The target is a cupin type-2 domain-containing protein from Synergistota, and the sequence used here may be just one domain of it.

Target sequence: MSKGAVLAGRLADLPLGASHAPGIEKRVVFSPGNHWGDYVARHFRVDAGVTTPFHSHPWPHYMFILAGRCKGTIDGAVHQLEGGCWAFVPPDVEHSFENTGDSAFEFICIVPPEGDPEAAN

The binder is a helical minibinder of 88 residues.

Starting design: SKELYYRLFRLIVQLEKLPPGDPEQLKIAKQLESLLKRMPPKMKRDYGELAEKAIEYAKAAADGSPESQAKAKKLAEEVFSMNALYQI

In silico complex, binder last:
Amino acid sequence: MSKGAVLAGRLADLPLGASHAPGIEKRVVFSPGNHWGDYVARHFRVDAGVTTPFHSHPWPHYMFILAGRCKGTIDGAVHQLEGGCWAFVPPDVEHSFENTGDSAFEFICIVPPEGDPEAAN
Amino acid sequence: SKELYYRLFRLIVQLEKLPPGDPEQLKIAKQLESLLKRMPPKMKRDYGELAEKAIEYAKAAADGSPESQAKAKKLAEEVFSMNALYQI
């Protein structure tokens, strides 16, 4: 239960999430406990050369690319992504993302609460 | 089910927050072992290695010996990086 809620700010000032590691930063922007009852919006910053594993799960990703370049493989099809692009990963669809640029790849990723371990109770 | 995926990721996040030597790490290792046995084949294909490495990390992190703590440190980078990547 937030009191005196913050209604605007810089993404970089949000706390770094538990799900981070060298080359990957995650910050929860909106969540059921923070302004959006039904979804979790996460900001990711991913270093050059990082590739996520191919995997699938029973919830979708709704993605908005903010900066950098990425090769997104979704359901076997390759998509070249950059700032201004969007992507949708349907539930149970295999996907992987590779930062193919020489700078950080940054995006907003929205999932339902079951898709983020920091969002649900 | 969706619940198994959520539990896997949450247990690993909990391991990441625990200090070296905390006995809660062994309790989480046992929960991960039970979860691994319950994984449907598709989930085990995609996440089985992550779960196995997290179990190995948790057991090493719980042990007080310098050798086990060194092992835990090497595994931590791999396990928590893998868990972060699977959020995407």
């Amino acid at each position: 239960m937030s009191k005196g809620a913050v209604l605007a700010g810089r993404l970089a000032d949000l706390p770094l999430g538990a799900s981070h590691a060298p080359g990957i930063e995650k910050r929860v922007v909106f969540s059921p406990g923070n302004h959006w009852g039904d979804y979790v919006a996460r900001h990711f910053r991913v270093d050059a050369g990082v590739t996520t594993p191919f995997h699938s799960h029973p919830w979708p990703h709704y993605m908005f690319i903010l900066a950098g370049r990425c090769k997104g493989t979704i359901d076997g099809a390759v998509h070249q992504l950059e700032g201004g692009c969007w992507a949708f990963v349907p539930p149970d669809v295999e996907h992987s993302f590779e930062n193919t640029g020489d700078s950080a790849f940054e995006f907003i990723c929205i999932v339902p609460p079951e898709g983020d371990p920091e969002a649900a109770n | 089910s969706k619940e198994l995926y959520y539990r896997l990721f949450r247990l690993i996040v909990q391991l990441e927050k625990l200090p070296p030597g905390d006995p809660e790490q062994l309790k989480i290792a046992k929960q991960l072992e039970s979860l691994l046995k319950r994984m449907p084949p598709k989930m085990k294909r995609d996440y089985g290695e992550l779960a196995e490495k997290a179990i190995e990390y948790a057991k090493a992190a719980a042990d007080g010996s310098p050798e086990s703590q060194a092992k835990a440190k090497k595994l931590a980078e791999e396990v928590f990086s893998m868990n972060a990547l699977y959020q995407i």

The site includes a pocket among the target's strands, lined by residues such as Phe44, His61, His95, Phe97 and Phe107. Around it lie the stretches from Ala18 to Pro22, Val50 to Trp59 and Glu114 to Glu118. All structures and binding outcomes here come from computation, not measurement. Each variant makes one or more substitutions in the binder and is compared with the running best, which begins as the starting design.

Q: What would you expect Tyr5→Ile + Ser81→Met + Leu85→His to do to binding?

A: Weaken it, the prediction says. In helix 1, Ile5 still meets the target's His57 and Trp59 but loses Pro58. In helix 4, Met81 settles against target Ala21, while His85 gives up target Thr52. The lost packing may matter, but no single substitution can be blamed. The starting design stays.

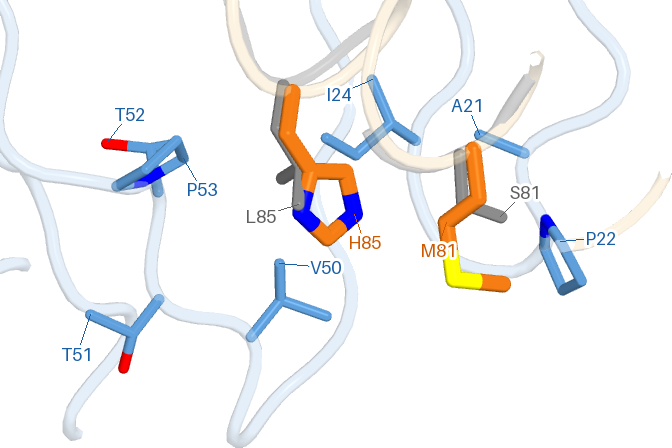
Leu85→His and Ser81→Met near target Ala21, Ile24, Thr52 and Pro53, with old side chains in gray, new ones in orange and target residues in blue. Here and below, any dashes link polar atoms that lie close in one sampled model; the text goes by what most predictions agree on, which may be fewer bonds.

Q: Does Phe9→Leu leave binding intact?

A: Yes, and it is predicted to improve it. Both side chains lie against the target's Trp59 and Pro117 from helix 1, so a smaller hydrophobic residue can serve here. A few contacts disappear elsewhere, and the interface offers no clear reason for the gain. This variant becomes the running best.

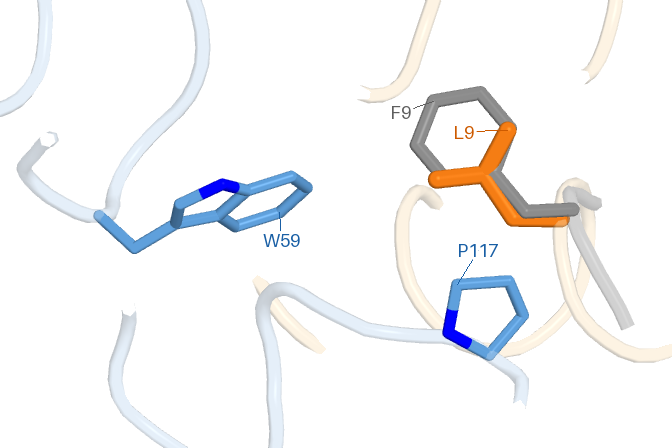
Phe9→Leu beside target Trp59 and Pro117.

Q: Is binding impaired by Tyr47→Val?

A: Yes, predicted binding is badly impaired. Tyr47, in helix 3, rests against the target's His55 and hydrogen-bonds to it. Valine makes no lasting contact, presumably because it is too short and has no hydroxyl. The binder's Asp46 also loses its hold on target His55 and Ser56, and its Lys42 loses a salt bridge to Glu94. Tyr47 stays.

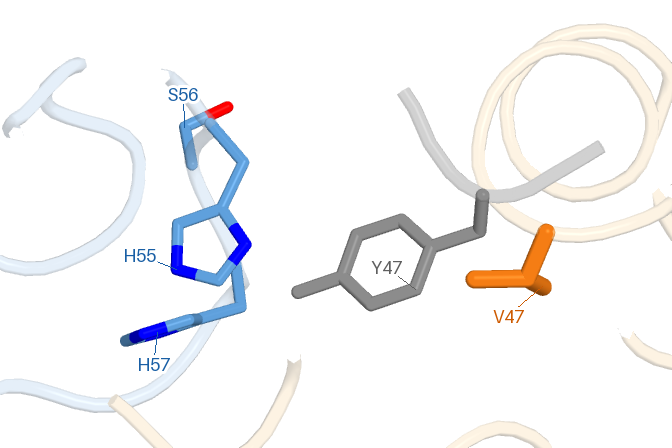
Tyr47→Val with target His55, Ser56 and His57.

Q: What do you expect from Tyr86→Pro?

A: Much weaker predicted binding. Tyrosine lies against the target's Pro53 and His55, but with proline the complex cannot be modelled reliably. Proline has no backbone NH and restricts the chain, so it may distort the end of helix 4, just before the binder's tip enters the pocket. The variant is dropped.

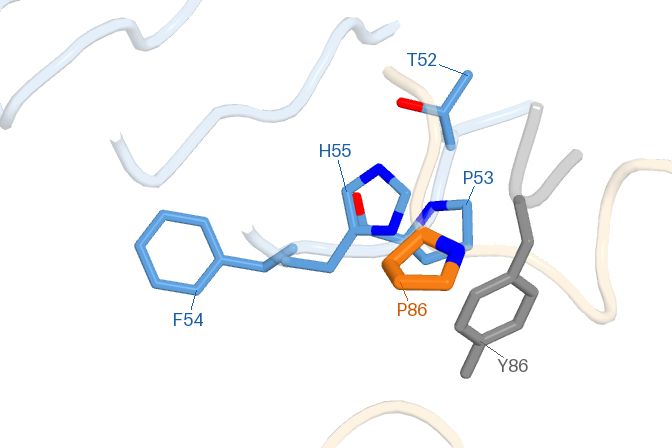
Tyr86→Pro, laid onto the earlier design's pose, with target Thr52, Pro53, Phe54 and His55.

Q: Does Tyr86→Met leave binding intact?

A: Yes, predicted binding is essentially untouched. Methionine covers the same target residues, Pro53 and His55, and its backbone hydrogen-bonds to His55, although the binder's Tyr47 loses its own bond to that histidine. An aromatic ring seems unnecessary at 86. With nothing gained overall, the running best keeps tyrosine.

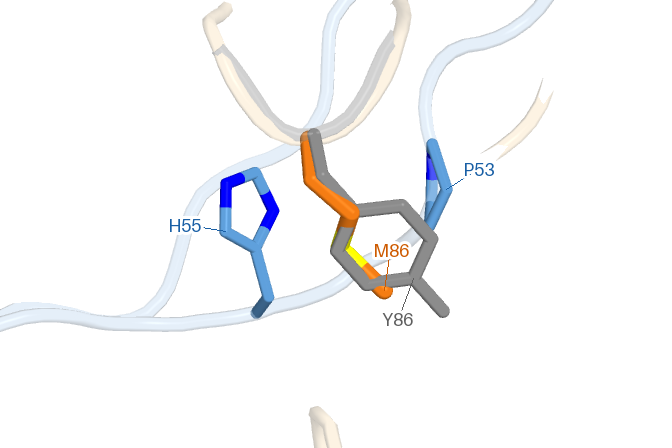
Tyr86→Met against target Pro53 and His55.

Q: Is binding impaired by Tyr5→Phe + Val13→Glu + Ile88→Val?

A: Yes, the prediction is weaker. Phe5 keeps the tyrosine's contacts. Glu13, in helix 1, trades target Pro117 for Glu118, which brings like charges together. At the binder's tip, Val88 still touches target Phe44, Thr52, Phe97 and Phe107, but one backbone hydrogen bond moves from His61 to His55. Salt bridges from the binder's Lys2 and Lys42 also go. Repulsion or a looser pocket fit could be responsible, and none of these substitutions is kept.

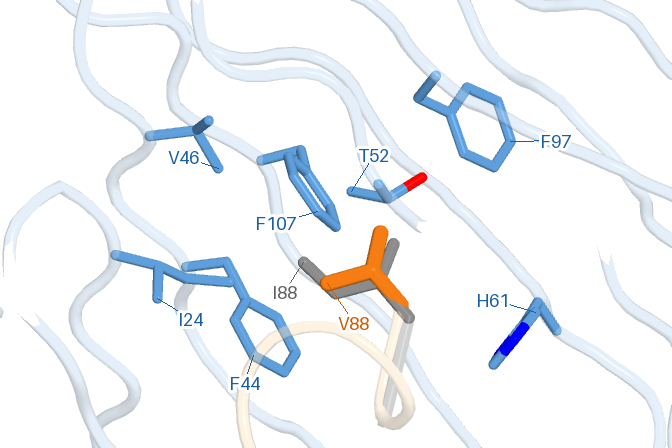
Ile88→Val among target Phe44, Thr52, His61, Phe97 and Phe107.

Q: What would Tyr6→Phe do to the strength of binding, if anything?

A: Probably nothing, going by the prediction. Tyr6, in helix 1, leans on the target's Glu114, and phenylalanine adds Asp116 and Pro117. The hydroxyl appears dispensable, and the wider contact brings no evident benefit. The running best is unchanged.

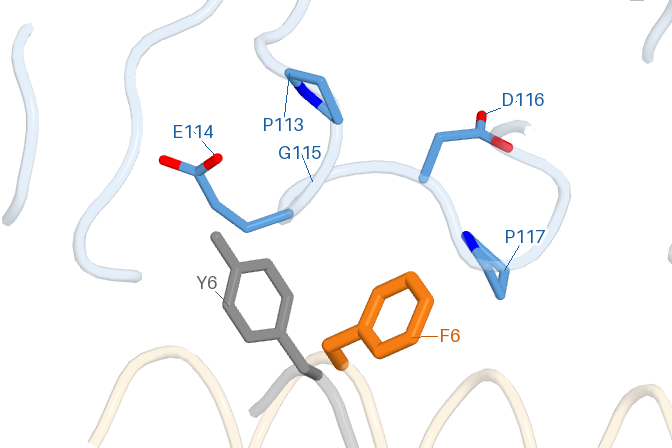
Tyr6→Phe alongside target Glu114, Asp116 and Pro117.

Q: Does Leu85→Val leave binding intact?

A: No, it impairs predicted binding. Valine touches target Ile24 and Pro53 just as leucine does, while the binder's neighbouring Ala84 shifts from target Ile24 to His20. Valine branches right next to the backbone and tends to suit helices poorly, so it may unsettle helix 4. Leucine stays.

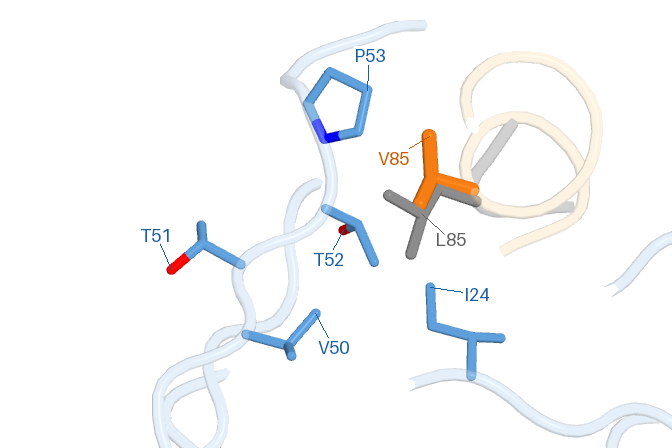
Leu85→Val near target Ile24, Thr52 and Pro53.

Q: Is binding impaired by Asn83→Phe?

A: Not at all; it is predicted to be enhanced. Asn83, in helix 4, hydrogen-bonds to the target's Ser19, which phenylalanine only grazes, so the local contacts don't explain the gain. Farther away, the binder's Tyr6 picks up target Pro58 and Trp59 and its Leu9 picks up Gly115, while its Lys2 loses a salt bridge to Glu114. The binder may be seated a little differently. The running best now carries Leu9 and Phe83.

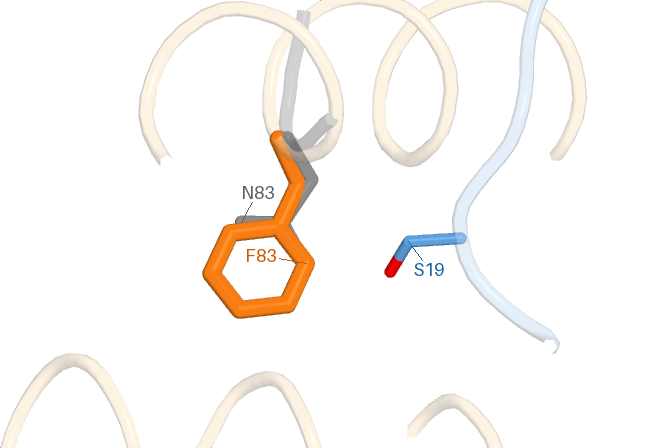
Asn83→Phe next to target Ser19.

Q: How would you expect Tyr5→Leu to affect binding?

A: It is predicted to weaken it. Tyrosine spans the target's His57, Pro58 and Trp59, whereas leucine misses Pro58, as isoleucine did earlier. A broad, flat ring probably covers this ring-rich loop better than a branched aliphatic side chain can. Tyr5 is retained.

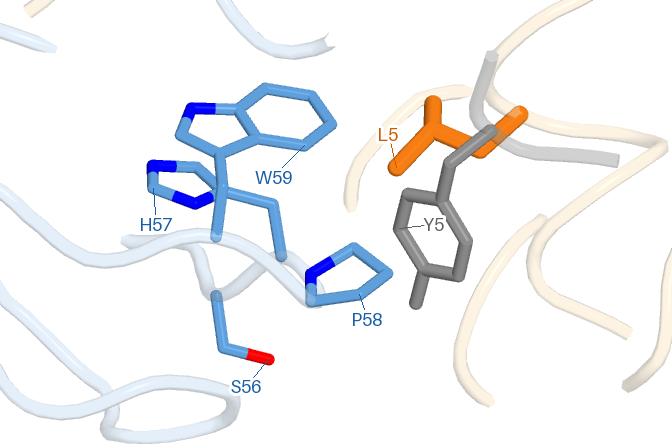
Tyr5→Leu with target His57, Pro58 and Trp59.

Q: Does Arg10→Lys leave binding intact?

A: Yes, the computed outcome is about the same. Both long, positively charged side chains reach from helix 1 to the target's Pro117, and no other contact changes. Arginine's guanidinium group seems to add nothing special here, but lysine offers no gain, so Arg10 remains.

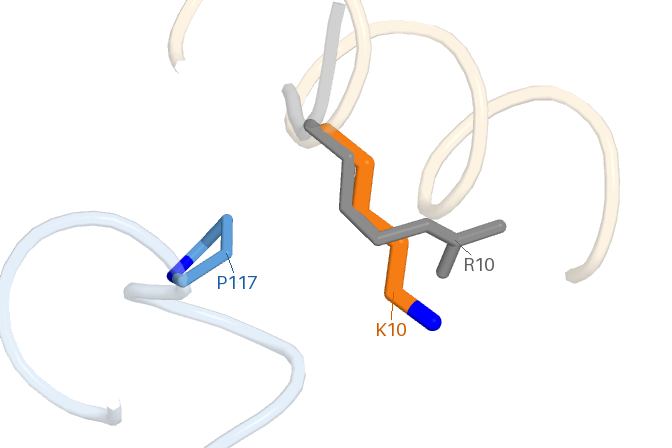
Arg10→Lys beside target Pro117.

Q: Is binding impaired by Lys2→His + Ser81→Glu + Ala84→Ile?

A: No, predicted binding is preserved. His2, in helix 1, keeps the contact with target Pro58, and Glu81 keeps the one with Ala21. In helix 4, the larger Ile84 adds target Ile24 and Lys26 to the Ser19 and His20 that alanine touches, while the binder's Val13 slips off Pro117. These positions may be tolerant, or the effects may cancel. The running best stands.

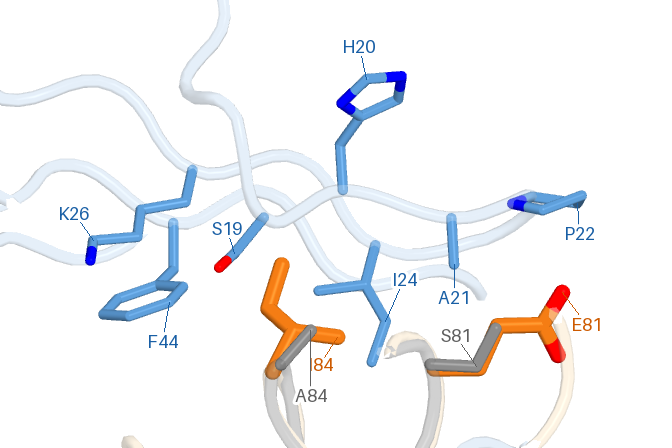
Ala84→Ile and Ser81→Glu near target Ser19, His20, Ala21, Ile24 and Lys26.

Q: What would you expect Leu85→Met to do?

A: Little or nothing to predicted binding. Methionine meets the same target residues, Ile24 and Pro53. Like leucine, it is hydrophobic and comfortable in a helix, which may be why it is tolerated where valine was not. Leu85 is kept.

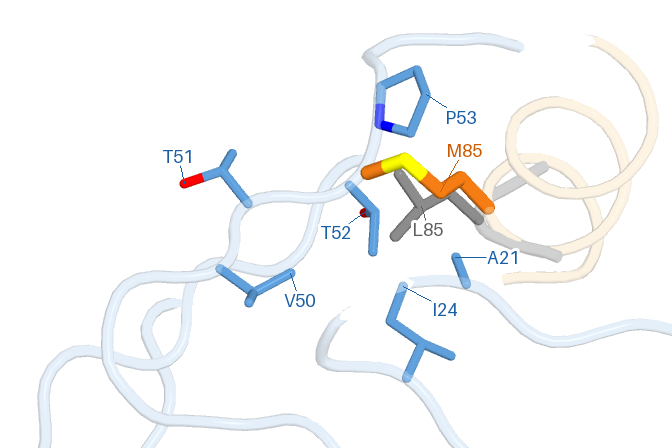
Leu85→Met near target Ile24, Thr52 and Pro53.

Q: Does Leu9→Phe + Glu16→Asn + Tyr86→Met leave binding intact?

A: Yes, and predicted binding improves. Phe9, the original residue, holds target Trp59 and Pro117 but not Gly115. In helix 1, Glu16 hydrogen-bonds to target Ser19 but sits near the like-charged Glu118; neutral Asn16 only brushes Ala18 and Ser19. Met86 lies against target Pro53 and again bonds to His55 through its backbone.

Relief of charge repulsion is a plausible cause, since leucine earlier beat phenylalanine at 9 and Met86 alone was neutral. But those comparisons used other backgrounds, and Asn16 is not tested alone. All three substitutions join Phe83 in the running best.

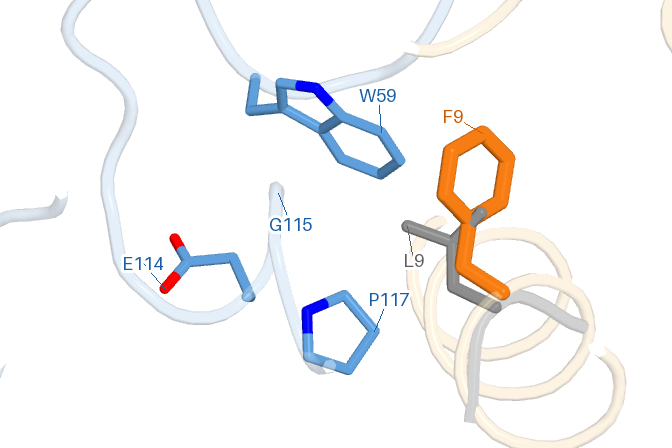
Leu9→Phe with target Trp59, Gly115 and Pro117.

Q: Is binding impaired by Asn16→Phe + Asp46→Tyr + Gln87→Gly?

A: Yes, severely, according to the prediction. Phe16 finds no stable partner. In helix 3, Tyr46 gives up aspartate's hydrogen bond to the backbone of target Ser56, but touches Phe54 and His55 and bonds to Glu94. At the end of helix 4, Gly87 keeps the backbone bond to target Arg42 but loses glutamine's bonds to Ser19 and Lys26. That loss, along with glycine's flexibility, could loosen the binder's tip, though the three effects cannot be separated. The variant is set aside.

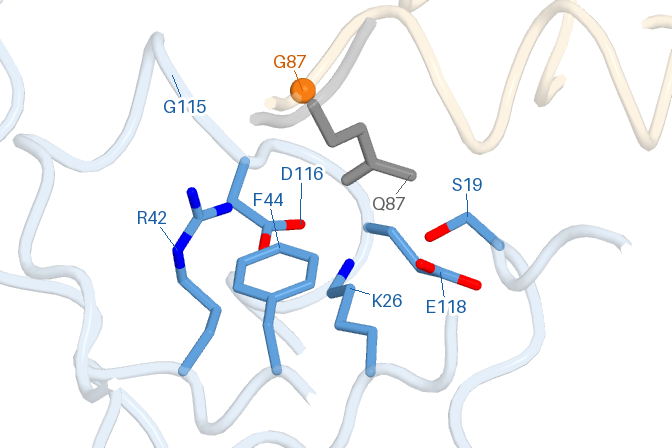
Gln87→Gly with target Ser19, Lys26, Arg42 and Phe44.

Q: What would Leu85→Ala do to binding, if anything?

A: Probably nothing, as modelled. Here leucine touches target Ile24, Thr52 and Pro53, and alanine keeps only Pro53. Elsewhere, the binder's Met86 and Gln87 each lose a hydrogen bond, while its Tyr47 regains one to target His55. Since helix-friendly alanine is tolerated, valine's problem was more likely its shape than its size. Leu85 stays.

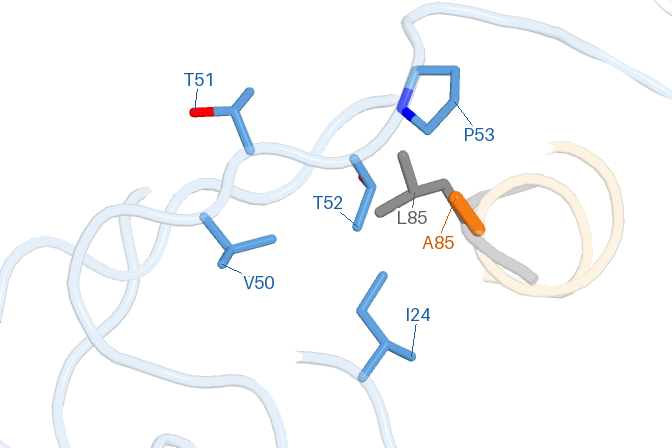
Leu85→Ala near target Ile24, Thr52 and Pro53.

The best design overall differs from the start by Glu16→Asn + Asn83→Phe + Tyr86→Met, with position 9 back at phenylalanine. It is predicted to bind far better than the starting design, and its interface is modelled with confidence.

Final design: SKELYYRLFRLIVQLNKLPPGDPEQLKIAKQLESLLKRMPPKMKRDYGELAEKAIEYAKAAADGSPESQAKAKKLAEEVFSMFALMQI

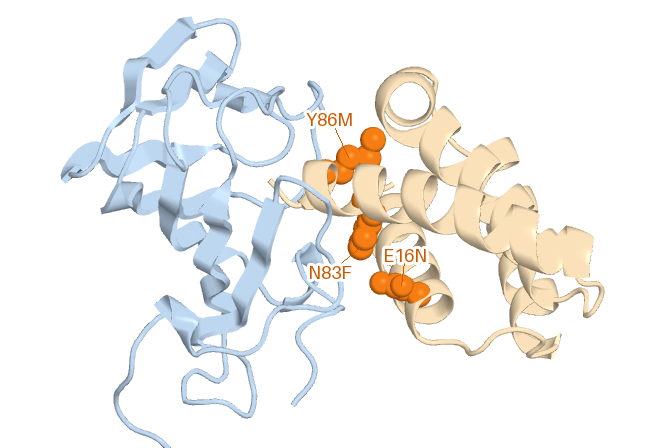
The whole final complex, with the target in pale blue, the binder in pale orange and the side chains that differ from the start as orange spheres.

So what does this target want from a binder? The predictions favor a hydrophobic tip in the pocket, with the binder's Ile88 against target Phe44, Phe97 and Phe107 and its backbone bonded to His61 and His95. Beside it, the binder's Gln87 supplies polar contacts to target Ser19 and Lys26. Both positions were changed only alongside others, so their importance is inferred. The evidence is more direct for the binder's Tyr47 against target His55, and for its Tyr5 across target His57, Pro58 and Trp59.

Elsewhere on the binder, the predictions allow leucine or phenylalanine at 9, tyrosine or methionine at 86, and helix-friendly leucine, methionine or alanine at 85. They favor phenylalanine over asparagine at 83, for unclear reasons, and tentatively favor keeping acidic side chains at 13 and 16 away from target Glu118. They argue against leucine at 5, valine at 47 or 85, and proline at 86, and they suggest that touching more of the target is no guarantee of a better design.